The target is Tetracyclin repressor-like C-terminal group 31 domain-containing protein.

Target sequence: MLDAVVERFSERERRNWEEIAVRSAPRTADELALAMTLFAHEATTTHRTLTLARYAILVESGTQPALRARLLATGAQVNEWFHVWLRLAGSDDPERHAPILMNHWTGVVLHELAIPDPAFDPSEQLKALVAAIVGERVGT

Starting nanobody, numbered sequentially along the chain: QVQLQESGGGLVQAGGSLRLSCAASGNPISNLAIGWYRQAPGKEREFVAAISRRGTLFYADSVKGRFTISRDNAKNTVYLQMNSLKPEDTAVYYCASLGGGYWGQGTQVTVSS

Here is the predicted structure of the unmutated complex.
């Protein structure tokens, strides 16, 4: 239960979620930003305790190799999924873009966990960042 | 648990307008991010528009400038105003609570040429 976002997303529900989510898979920068917003909301509300535990373990992994190995395995799976979503949303370089977006997302979530805002909604900033990262221009 | 009920679908001529409604119960609409999706026969369901908890708006490229999503907290309802309708907008339209996995039953929109 170290990574509630990954565990909720991957282990029990993967097959069924993939069938249900085909219609909701992000196909544009806006859809990707919306998905990231929803994950941030879940991480800071429904899965708050597990997310706090994950970040505490992340900090401890610098001195505990066994914890680091477990975090790397879980992180690799999430990173693989995020690269696919980035490519579908219009990224031409998911390997470069993923760490920028994921580091920002992590900072947003950590900040909310530390200093909760009852009106928390990172959608506007995530929309702007995703649009800038994938190089999308509003077409005419 | 949240329940969502779509209404406002129907038959309309190309160039016409319709307004869809998504009435929520079981939770205030102001606590929800609500999205509209559509599915034409033989095609995958596709994103149309969404409104976040604080009112940030998202639109699919194919509907920008023609469709407007809005929310009325007093009526616990999200609306999709669809203008300049085209035959390719013909589909069953669904509203959904984003992240919560709750979906309405859908409402049919048919745009004749």
């Amino acid at each position: 239960m170290l990574d509630a976002v990954v565990e909720r997303f991957s282990e029990r529900e993967r097959r069924n979620w993939e069938e249900i989510a085909v219609r909701s898979a992000p196909r544009t920068a806006d859809e990707l930003a919306l998905a990231m917003t929803l994950f941030a909301h879940e991480a800071t509300t429904t899965h708050r305790t597990l997310t706090l535990a994950r970040y505490a373990i992340l900090v401890e992994s610098g001195t505990q190799p066994a914890l680091r190995a477990r975090l790397l395995a879980t992180g690799a799976q999430v990173n693989e999924w995020f690269h696919v979503w980035l490519r579908l949303a219009g990224s031409d370089d998911p390997e470069r873009h993923a760490p920028i977006l994921m580091n920002h997302w992590t900072g947003v979530v950590l900040h909310e966990l530390a200093i909760p805002d009852p009106a928390f909604d990172p959608s506007e900033q995530l929309k702007a960042l995703v649009a800038a990262i994938v190089g999308e221009r509003v077409g005419t | 648990q949240v329940q969502l009920q779509e209404s406002g679908g129907g038959l309309v001529q190309a160039g016409g307008s319709l307004r869809l409604s998504c009435a929520a119960s079981g939770n205030p609409i102001s606590n929800l991010a609500i999205g509209w999706y559509r599915q034409a026969p033989g095609k995958e369901r596709e994103f149309v528009a969404a409104i976040s908890r604080r009112g940030t708006l998202f639109y699919a490229d194919s509907v920008k400038g023609r469709f407007t999503i809005s929310r009325d907290n007093a009526k616990n309802t999200v609306y999709l105003q669809m203008n300049s309708l085209k035959p390719e907008d013909t589909a069953v339209y669904y509203c959904a609570s984003l992240g919560g996995g709750y979906w309405g039953q859908g409402t049919q929109v048919t745009v004749s040429s």

All structures and binding effects described here are predicted by computation, and none is measured.

## Trial 1: F58T

The binder's Phe58 rests against target Asp30, Ala33, Leu34, Ser123 and Lys127. The modeled complex suggests that F58T greatly loosens binding versus the starting design, which is retained. No reliable pose emerges. Threonine is probably too small and polar to replace a ring that bridges two target helices.

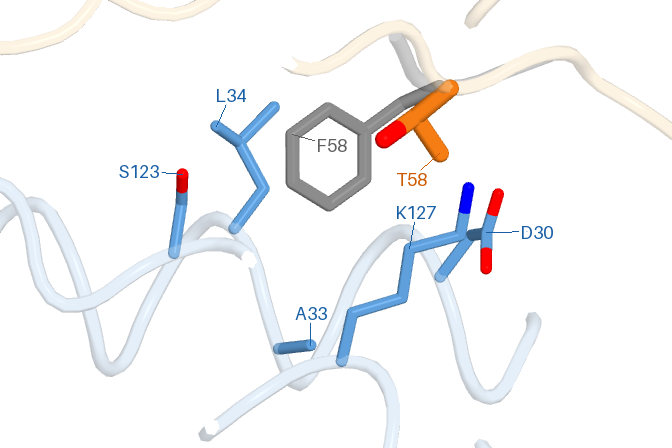
F58T overlaid on the earlier pose, with the old side chain gray, the new one orange, and target Asp30, Ala33, Leu34, Ser123 and Lys127 blue. Only one of the repeated predictions is pictured each time, with dashes for its possible hydrogen bonds; the discussion ignores those that don't recur across predictions.

## Trial 2: L32F+I34V+R54K

In CDR1, Leu32 and Ile34 make no lasting target contact. In CDR2, Arg54 lies against target Ala119 and Asp121 and hydrogen-bonds to both. Following L32F+I34V+R54K, the binder is predicted to bind more strongly, and all three mutations carry forward. Lys54 keeps arginine's contacts, while Phe32 and Val34 gain none, so the contacts do not explain the improvement.

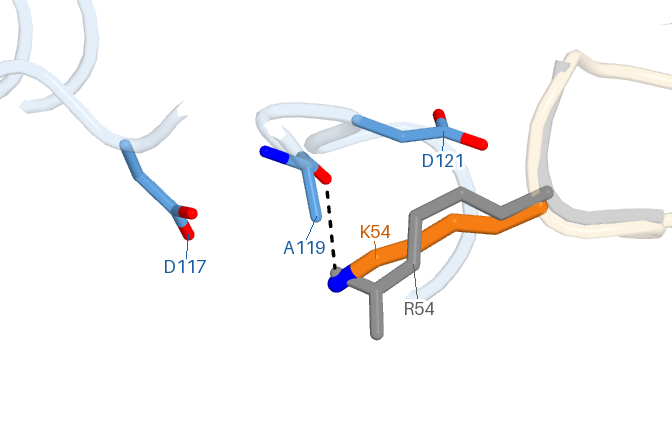
R54K beside target Asp117, Ala119 and Asp121.

## Trial 3: A33I

The binder is changed by A33I, at a CDR1 alanine with no consistent target contact. Predicted binding improves, making this the best design so far. Ile33 reaches target Leu38, and binder Arg53 now leans on target Asp121. The larger hydrophobic side chain likely helps by covering a leucine that alanine cannot reach.

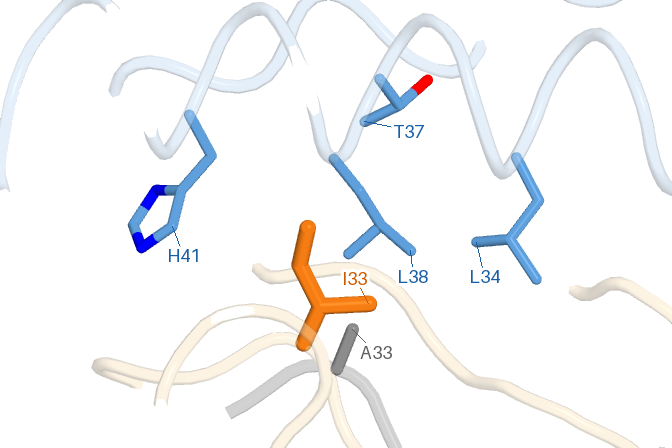
A33I beside target Leu34, Thr37, Leu38 and His41.

## Trial 4: R53Q+F58V

In CDR2, Arg53 hydrogen-bonds to the target backbone at Pro118 and Phe120, and through its own backbone to Asp121, while Phe58 bridges the helices. R53Q+F58V is expected to render the binder far less potent at binding than the best design so far, and is dropped. The binder cannot be placed with confidence. Losing the ring could suffice, though glutamine's share is unknown.

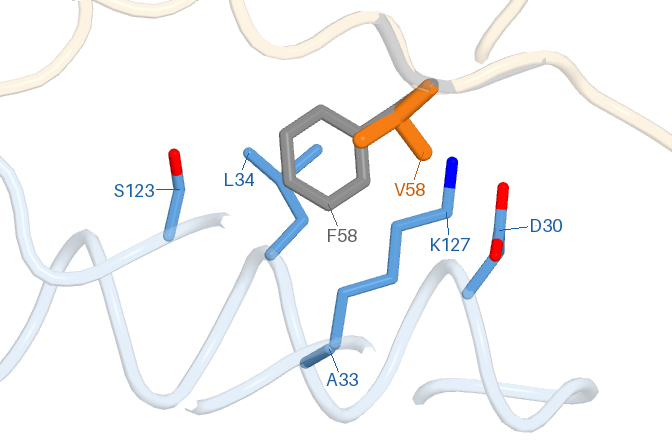
F58V overlaid on the earlier pose, with target Asp30, Ala33, Leu34, Ser123 and Lys127.

## Trial 5: L57Q+G100L

Leu57 in CDR2 makes a backbone hydrogen bond to target Lys127, and Gly100 in CDR3 has no stable contact. L57Q+G100L raises predicted affinity and gives the new best design so far. Gln57 keeps the backbone bond, Leu100 finds no steady partner, and binder Arg53 stops leaning on target Asp121. These contacts offer no clear cause, and neither mutation can be credited alone.

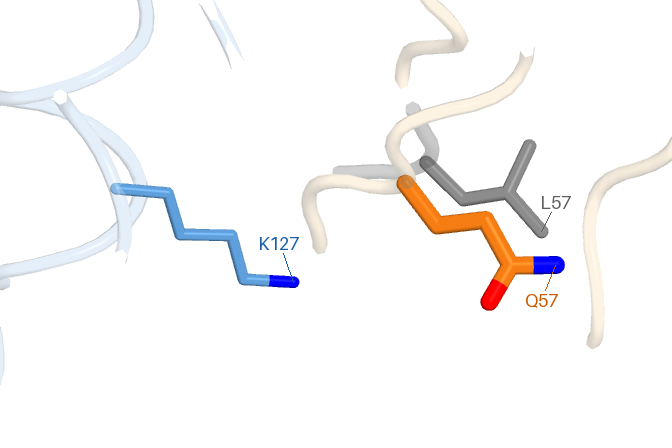
L57Q beside target Lys127.

## Trial 6: I33P+Q57R+L98D

Binder Ile33 touches target Leu38, Gln57 bonds to target Lys127, and Leu98 in CDR3 covers target Leu34 and Leu38. Modeling suggests that, upon I33P+Q57R+L98D, the binder loses much of its affinity, so the set is discarded. The Leu38 and Lys127 contacts persist and binder Arg53 again leans on target Asp121, but Asp98 misses Leu34. A charge beside leucines is plausibly costly, and proline may also strain CDR1.

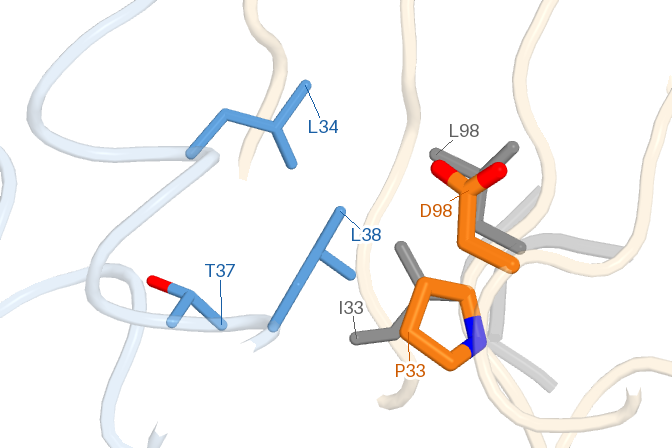
I33P+L98D beside target Leu34, Thr37 and Leu38.

## Trial 7: I33Y+K54R+F58L

Binder Ile33 meets target Leu38, Lys54 lies along target Ala119 and Asp121, and Phe58 spans the helices. The modeled complex suggests that I33Y+K54R+F58L loosens binding sharply, and the best design so far stands. No dependable pose results. Leucine may lack the ring's flat surface, and tyrosine may crowd position 33, but their effects cannot be separated.

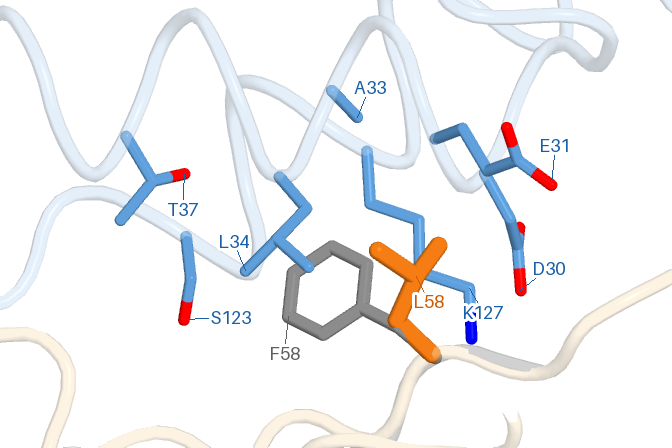
F58L overlaid on the earlier pose, with target residues including Asp30, Ala33, Leu34, Ser123 and Lys127.

## Trial 8: R53V+K54R+L98I

Binder Arg53 and Lys54 hold the target loop from Pro118 to Asp121, and Leu98 covers target Leu34 and Leu38. Following R53V+K54R+L98I, the binder is predicted to bind far more weakly, and none of these mutations is kept. It docks differently: Val53 grazes target Thr45 and Thr46, Arg54 meets Thr45, and Ile98 retains only Leu38. Valine cannot make arginine's side-chain hydrogen bonds, which may release the loop.

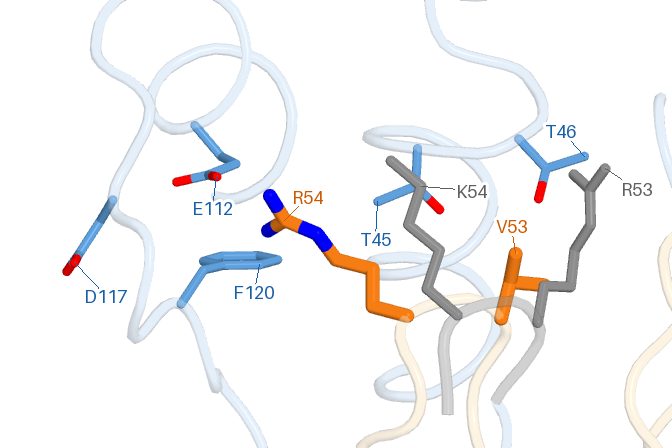
R53V+K54R with the old binder overlaid on the new pose, near target Thr45, Thr46, Glu112, Asp117 and Phe120.

## Trial 9: K54R+F58L

The binder is changed by K54R+F58L, at the lysine on target Ala119 and Asp121 and the ring between the helices. What follows is a large predicted impairment, and the pair is set aside. In an altered pose, Arg54 forms a salt bridge with target Glu124 but sits near the like charge of Lys127, and Leu58 touches target Ala35. Since arginine at 54 fits the starting pose, the missing ring is the likelier cause.

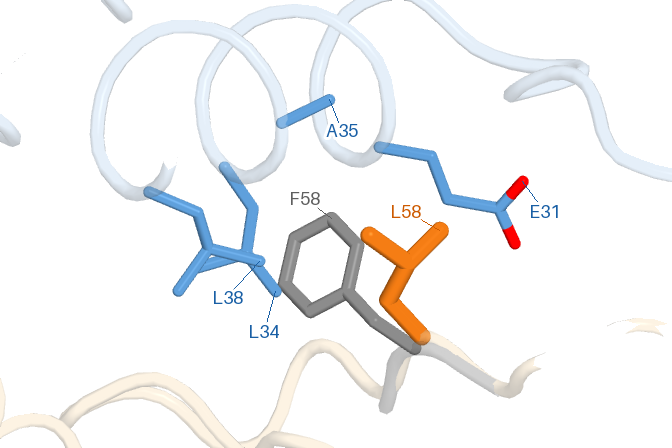
F58L with the old binder overlaid on the new pose, near target Glu31, Leu34, Ala35 and Leu38.

## Trial 10: R53G+K54S+L98A

These mutations shorten binder Arg53 and Lys54, on the target loop, and Leu98, on the target's leucine pair. They are expected to leave the binder far less potent at binding, and are not adopted. Gly53 only brushes target Asp121, Ser54 contacts and hydrogen-bonds to it, and Ala98 loses both leucines. Serine's bonds apparently cannot offset the lost loop contacts and hydrophobic cover.

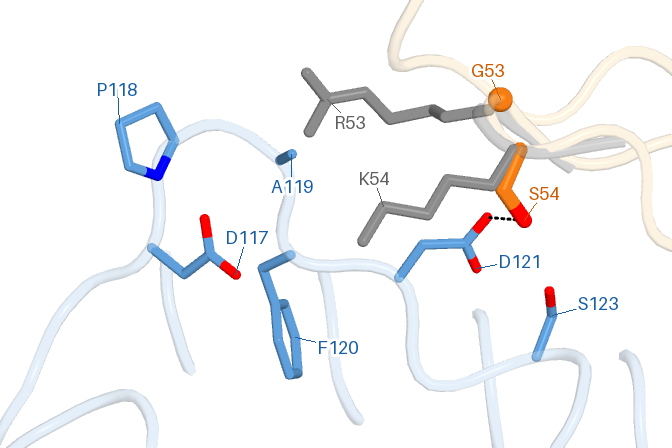
R53G+K54S beside target Asp117 through Asp121 and Ser123.

## Trial 11: S52K+Y59H

In CDR2, Ser52 hydrogen-bonds to target Asp121 and Ser123, and the Tyr59 backbone bonds to target Asp30. S52K+Y59H lowers predicted affinity steeply, leaving the best design so far unchanged. The model finds no convincing placement. Lysine may be too long for serine's niche despite the nearby negative charge, though histidine could also contribute.

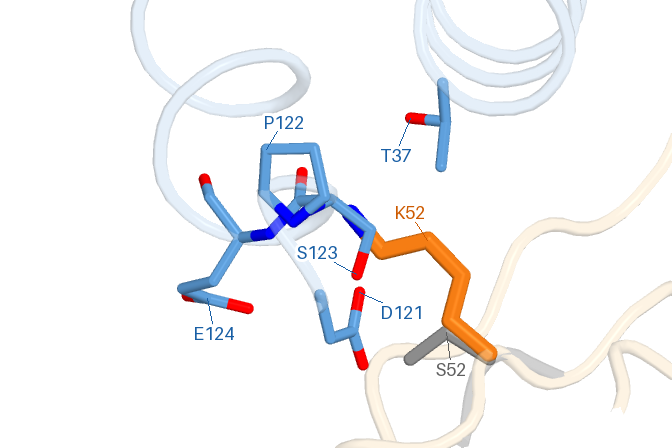
S52K overlaid on the earlier pose, with target Thr37 and Asp121 through Glu124.

## Trial 12: S52N

This mutation alters only binder Ser52, the partner of target Asp121 and Ser123. Modeling suggests that, upon S52N, the binder loses a great deal of affinity, so serine stays. Asn52 bonds only to Ser123. Binder Lys54 loses its hold on target Ala119 and Asp121, although Arg53 settles against Asp121. Even modest extra bulk here seems to push a neighbor off the loop.

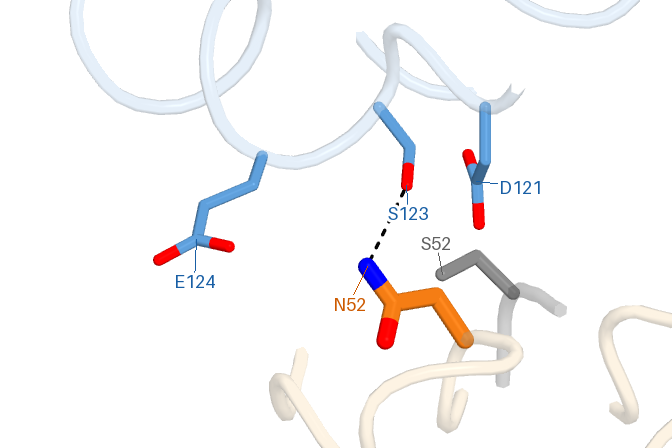
S52N beside target Asp121, Ser123 and Glu124.

## Trial 13: I33Q

Binder Ile33 sits against target Leu38. The modeled complex suggests that I33Q loosens binding versus the best design so far, and isoleucine remains. Gln33 still touches Leu38 and adds a hydrogen bond to target His41. That bond probably does not repay the cost of drawing a polar amide out of water next to leucine.

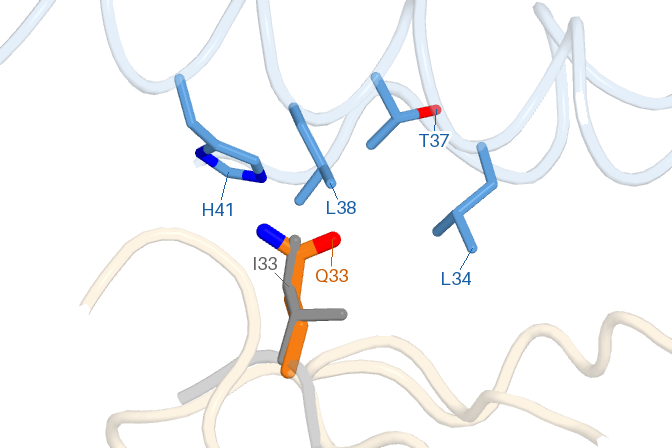
I33Q beside target Leu34, Thr37, Leu38 and His41.

## Trial 14: T56S+F58A

In CDR2, Thr56 hydrogen-bonds to target Ser123 and Glu124, and Phe58 bridges the helices nearby. Following T56S+F58A, computed binding is far weaker, and both mutations are dropped. There is no trustworthy pose to inspect. Removing the ring is the likely cause, in line with the other replacements at 58, and the effect of T56S alone is unknown.

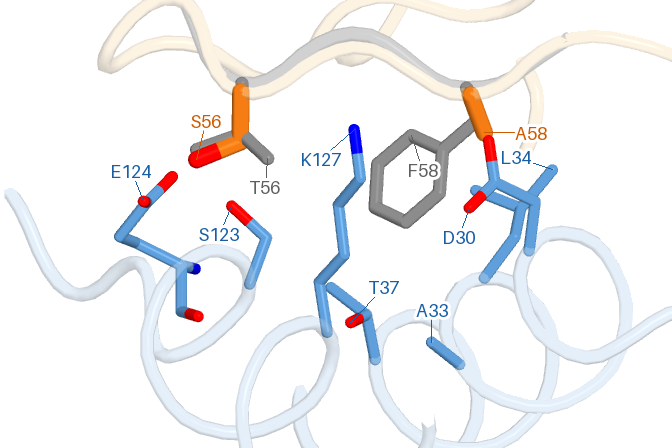
T56S+F58A overlaid on the earlier pose, with target residues including Asp30, Leu34, Ser123, Glu124 and Lys127.

## Trial 15: Y59H+G99M

The backbone of binder Tyr59 bonds to target Asp30, and Gly99 in CDR3 skims target Leu38 and Glu42. With Y59H+G99M, predicted binding is heavily impaired, and the best design so far holds. The binder shifts to another pose, with His59 disengaged and Met99 on target Val5 and Phe39. Methionine may not fit where glycine sits, but Y59H could also be responsible.

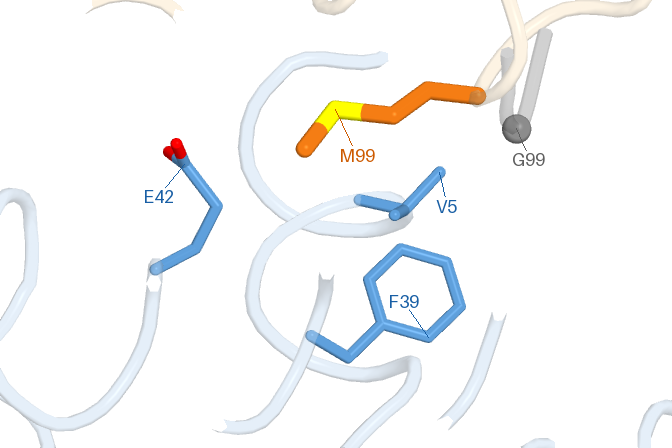
G99M with the old binder overlaid on the new pose, near target Val5, Phe39 and Glu42.

## Trial 16: S52T+G55S+Y59R

In CDR2, Ser52 bonds to target Asp121 and Ser123, Gly55 grazes Asp121, and Tyr59 bonds to target Asp30. S52T+G55S+Y59R is predicted to make the binder much less potent at binding, and is not kept. Thr52 preserves serine's bonds and presses on Ser123, and Ser55 still grazes Asp121. However, Arg59 and Arg53 lose their backbone bonds to Asp30 and Asp121, and binder Leu98 leaves target Leu34. Added bulk in CDR2 may unseat the wider interface, though no single cause is isolated.

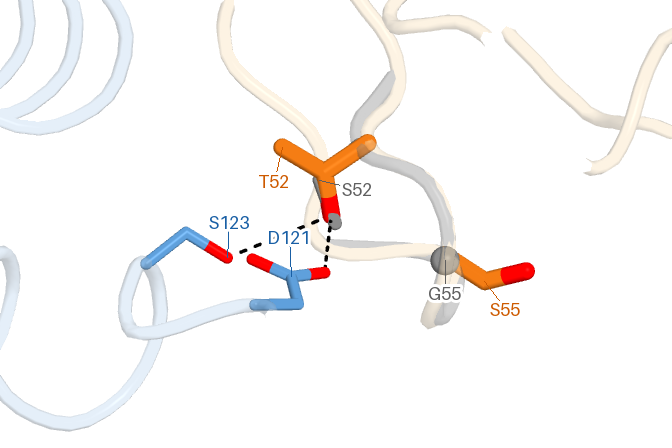
S52T+G55S with the old binder overlaid on the new pose, near target Asp121 and Ser123.

## Trial 17: L98I

Binder Leu98 lies across target Leu34 and Leu38. L98I lowers predicted affinity, so leucine is retained. Ile98 touches only Leu38. The two side chains match in size and are both hydrophobic, so branching closer to the backbone likely costs the reach to Leu34.

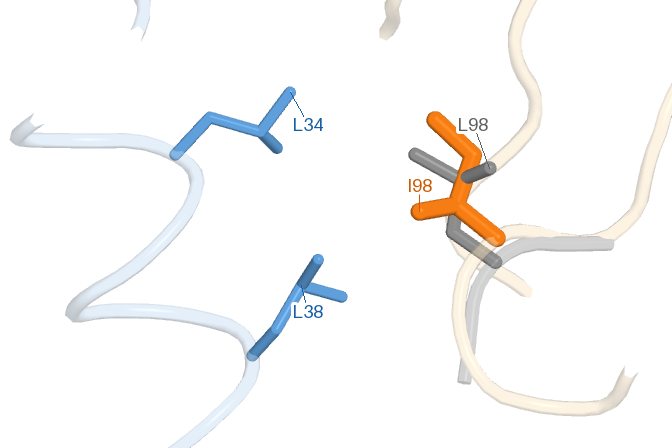
L98I beside target Leu34 and Leu38.

## The resulting design

The overall best is the design from trial 5, carrying L32F+A33I+I34V+R54K+L57Q+G100L. It is predicted to bind far better than the start, with moderate confidence in the modeled interface.

Final sequence: QVQLQESGGGLVQAGGSLRLSCAASGNPISNFIVGWYRQAPGKEREFVAAISRKGTQFYADSVKGRFTISRDNAKNTVYLQMNSLKPEDTAVYYCASLGLGYWGQGTQVTVSS

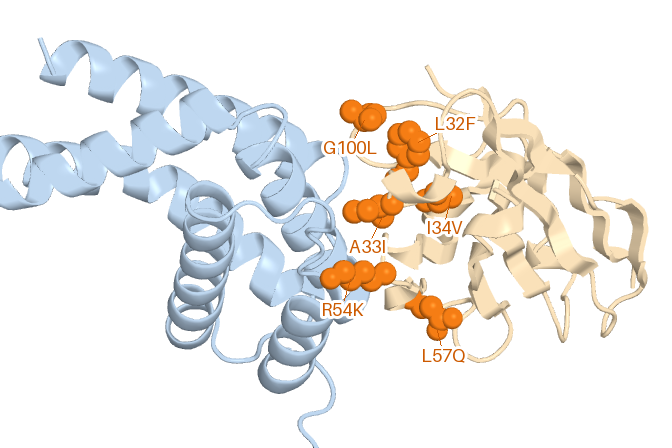
The whole final complex, with the target pale blue, the binder pale orange, and side chains that differ from the start as orange spheres.

## What this target wants

The predictions favor phenylalanine at binder position 58, between the target helices bearing Leu34 and Lys127. Every variant with a smaller side chain there loses or changes the pose, although only threonine is tested alone.

Target Leu34 and Leu38 favor hydrophobic partners of suitable shape: isoleucine at binder position 33, the one gain traced to a single mutation, and leucine at 98. Binder Phe47 and Ala50 also cover Leu34.

The target stretch from Pro118 to Glu124 favors closely fitted hydrogen bonding from CDR2, supplied by a small Ser52, a long Arg53 reaching the target backbone, and Lys54 and Thr56 alongside. Binder positions 57 and 59 bond through their backbones, so their side-chain needs are less clear, though every combination replacing Tyr59 fares far worse. In the framework, Asp61 touches target Thr28 and Lys64 forms a salt bridge with target Asp30, but neither is tested by mutation.

The predictions argue against shrinking position 58, enlarging 52, or putting isoleucine at 98. Combined mutations also caution against shortening Arg53, placing a charge or a small residue at 98, and adding bulk at 99. At position 33, they favor keeping the hydrophobic side chain even when a polar one offers an extra hydrogen bond.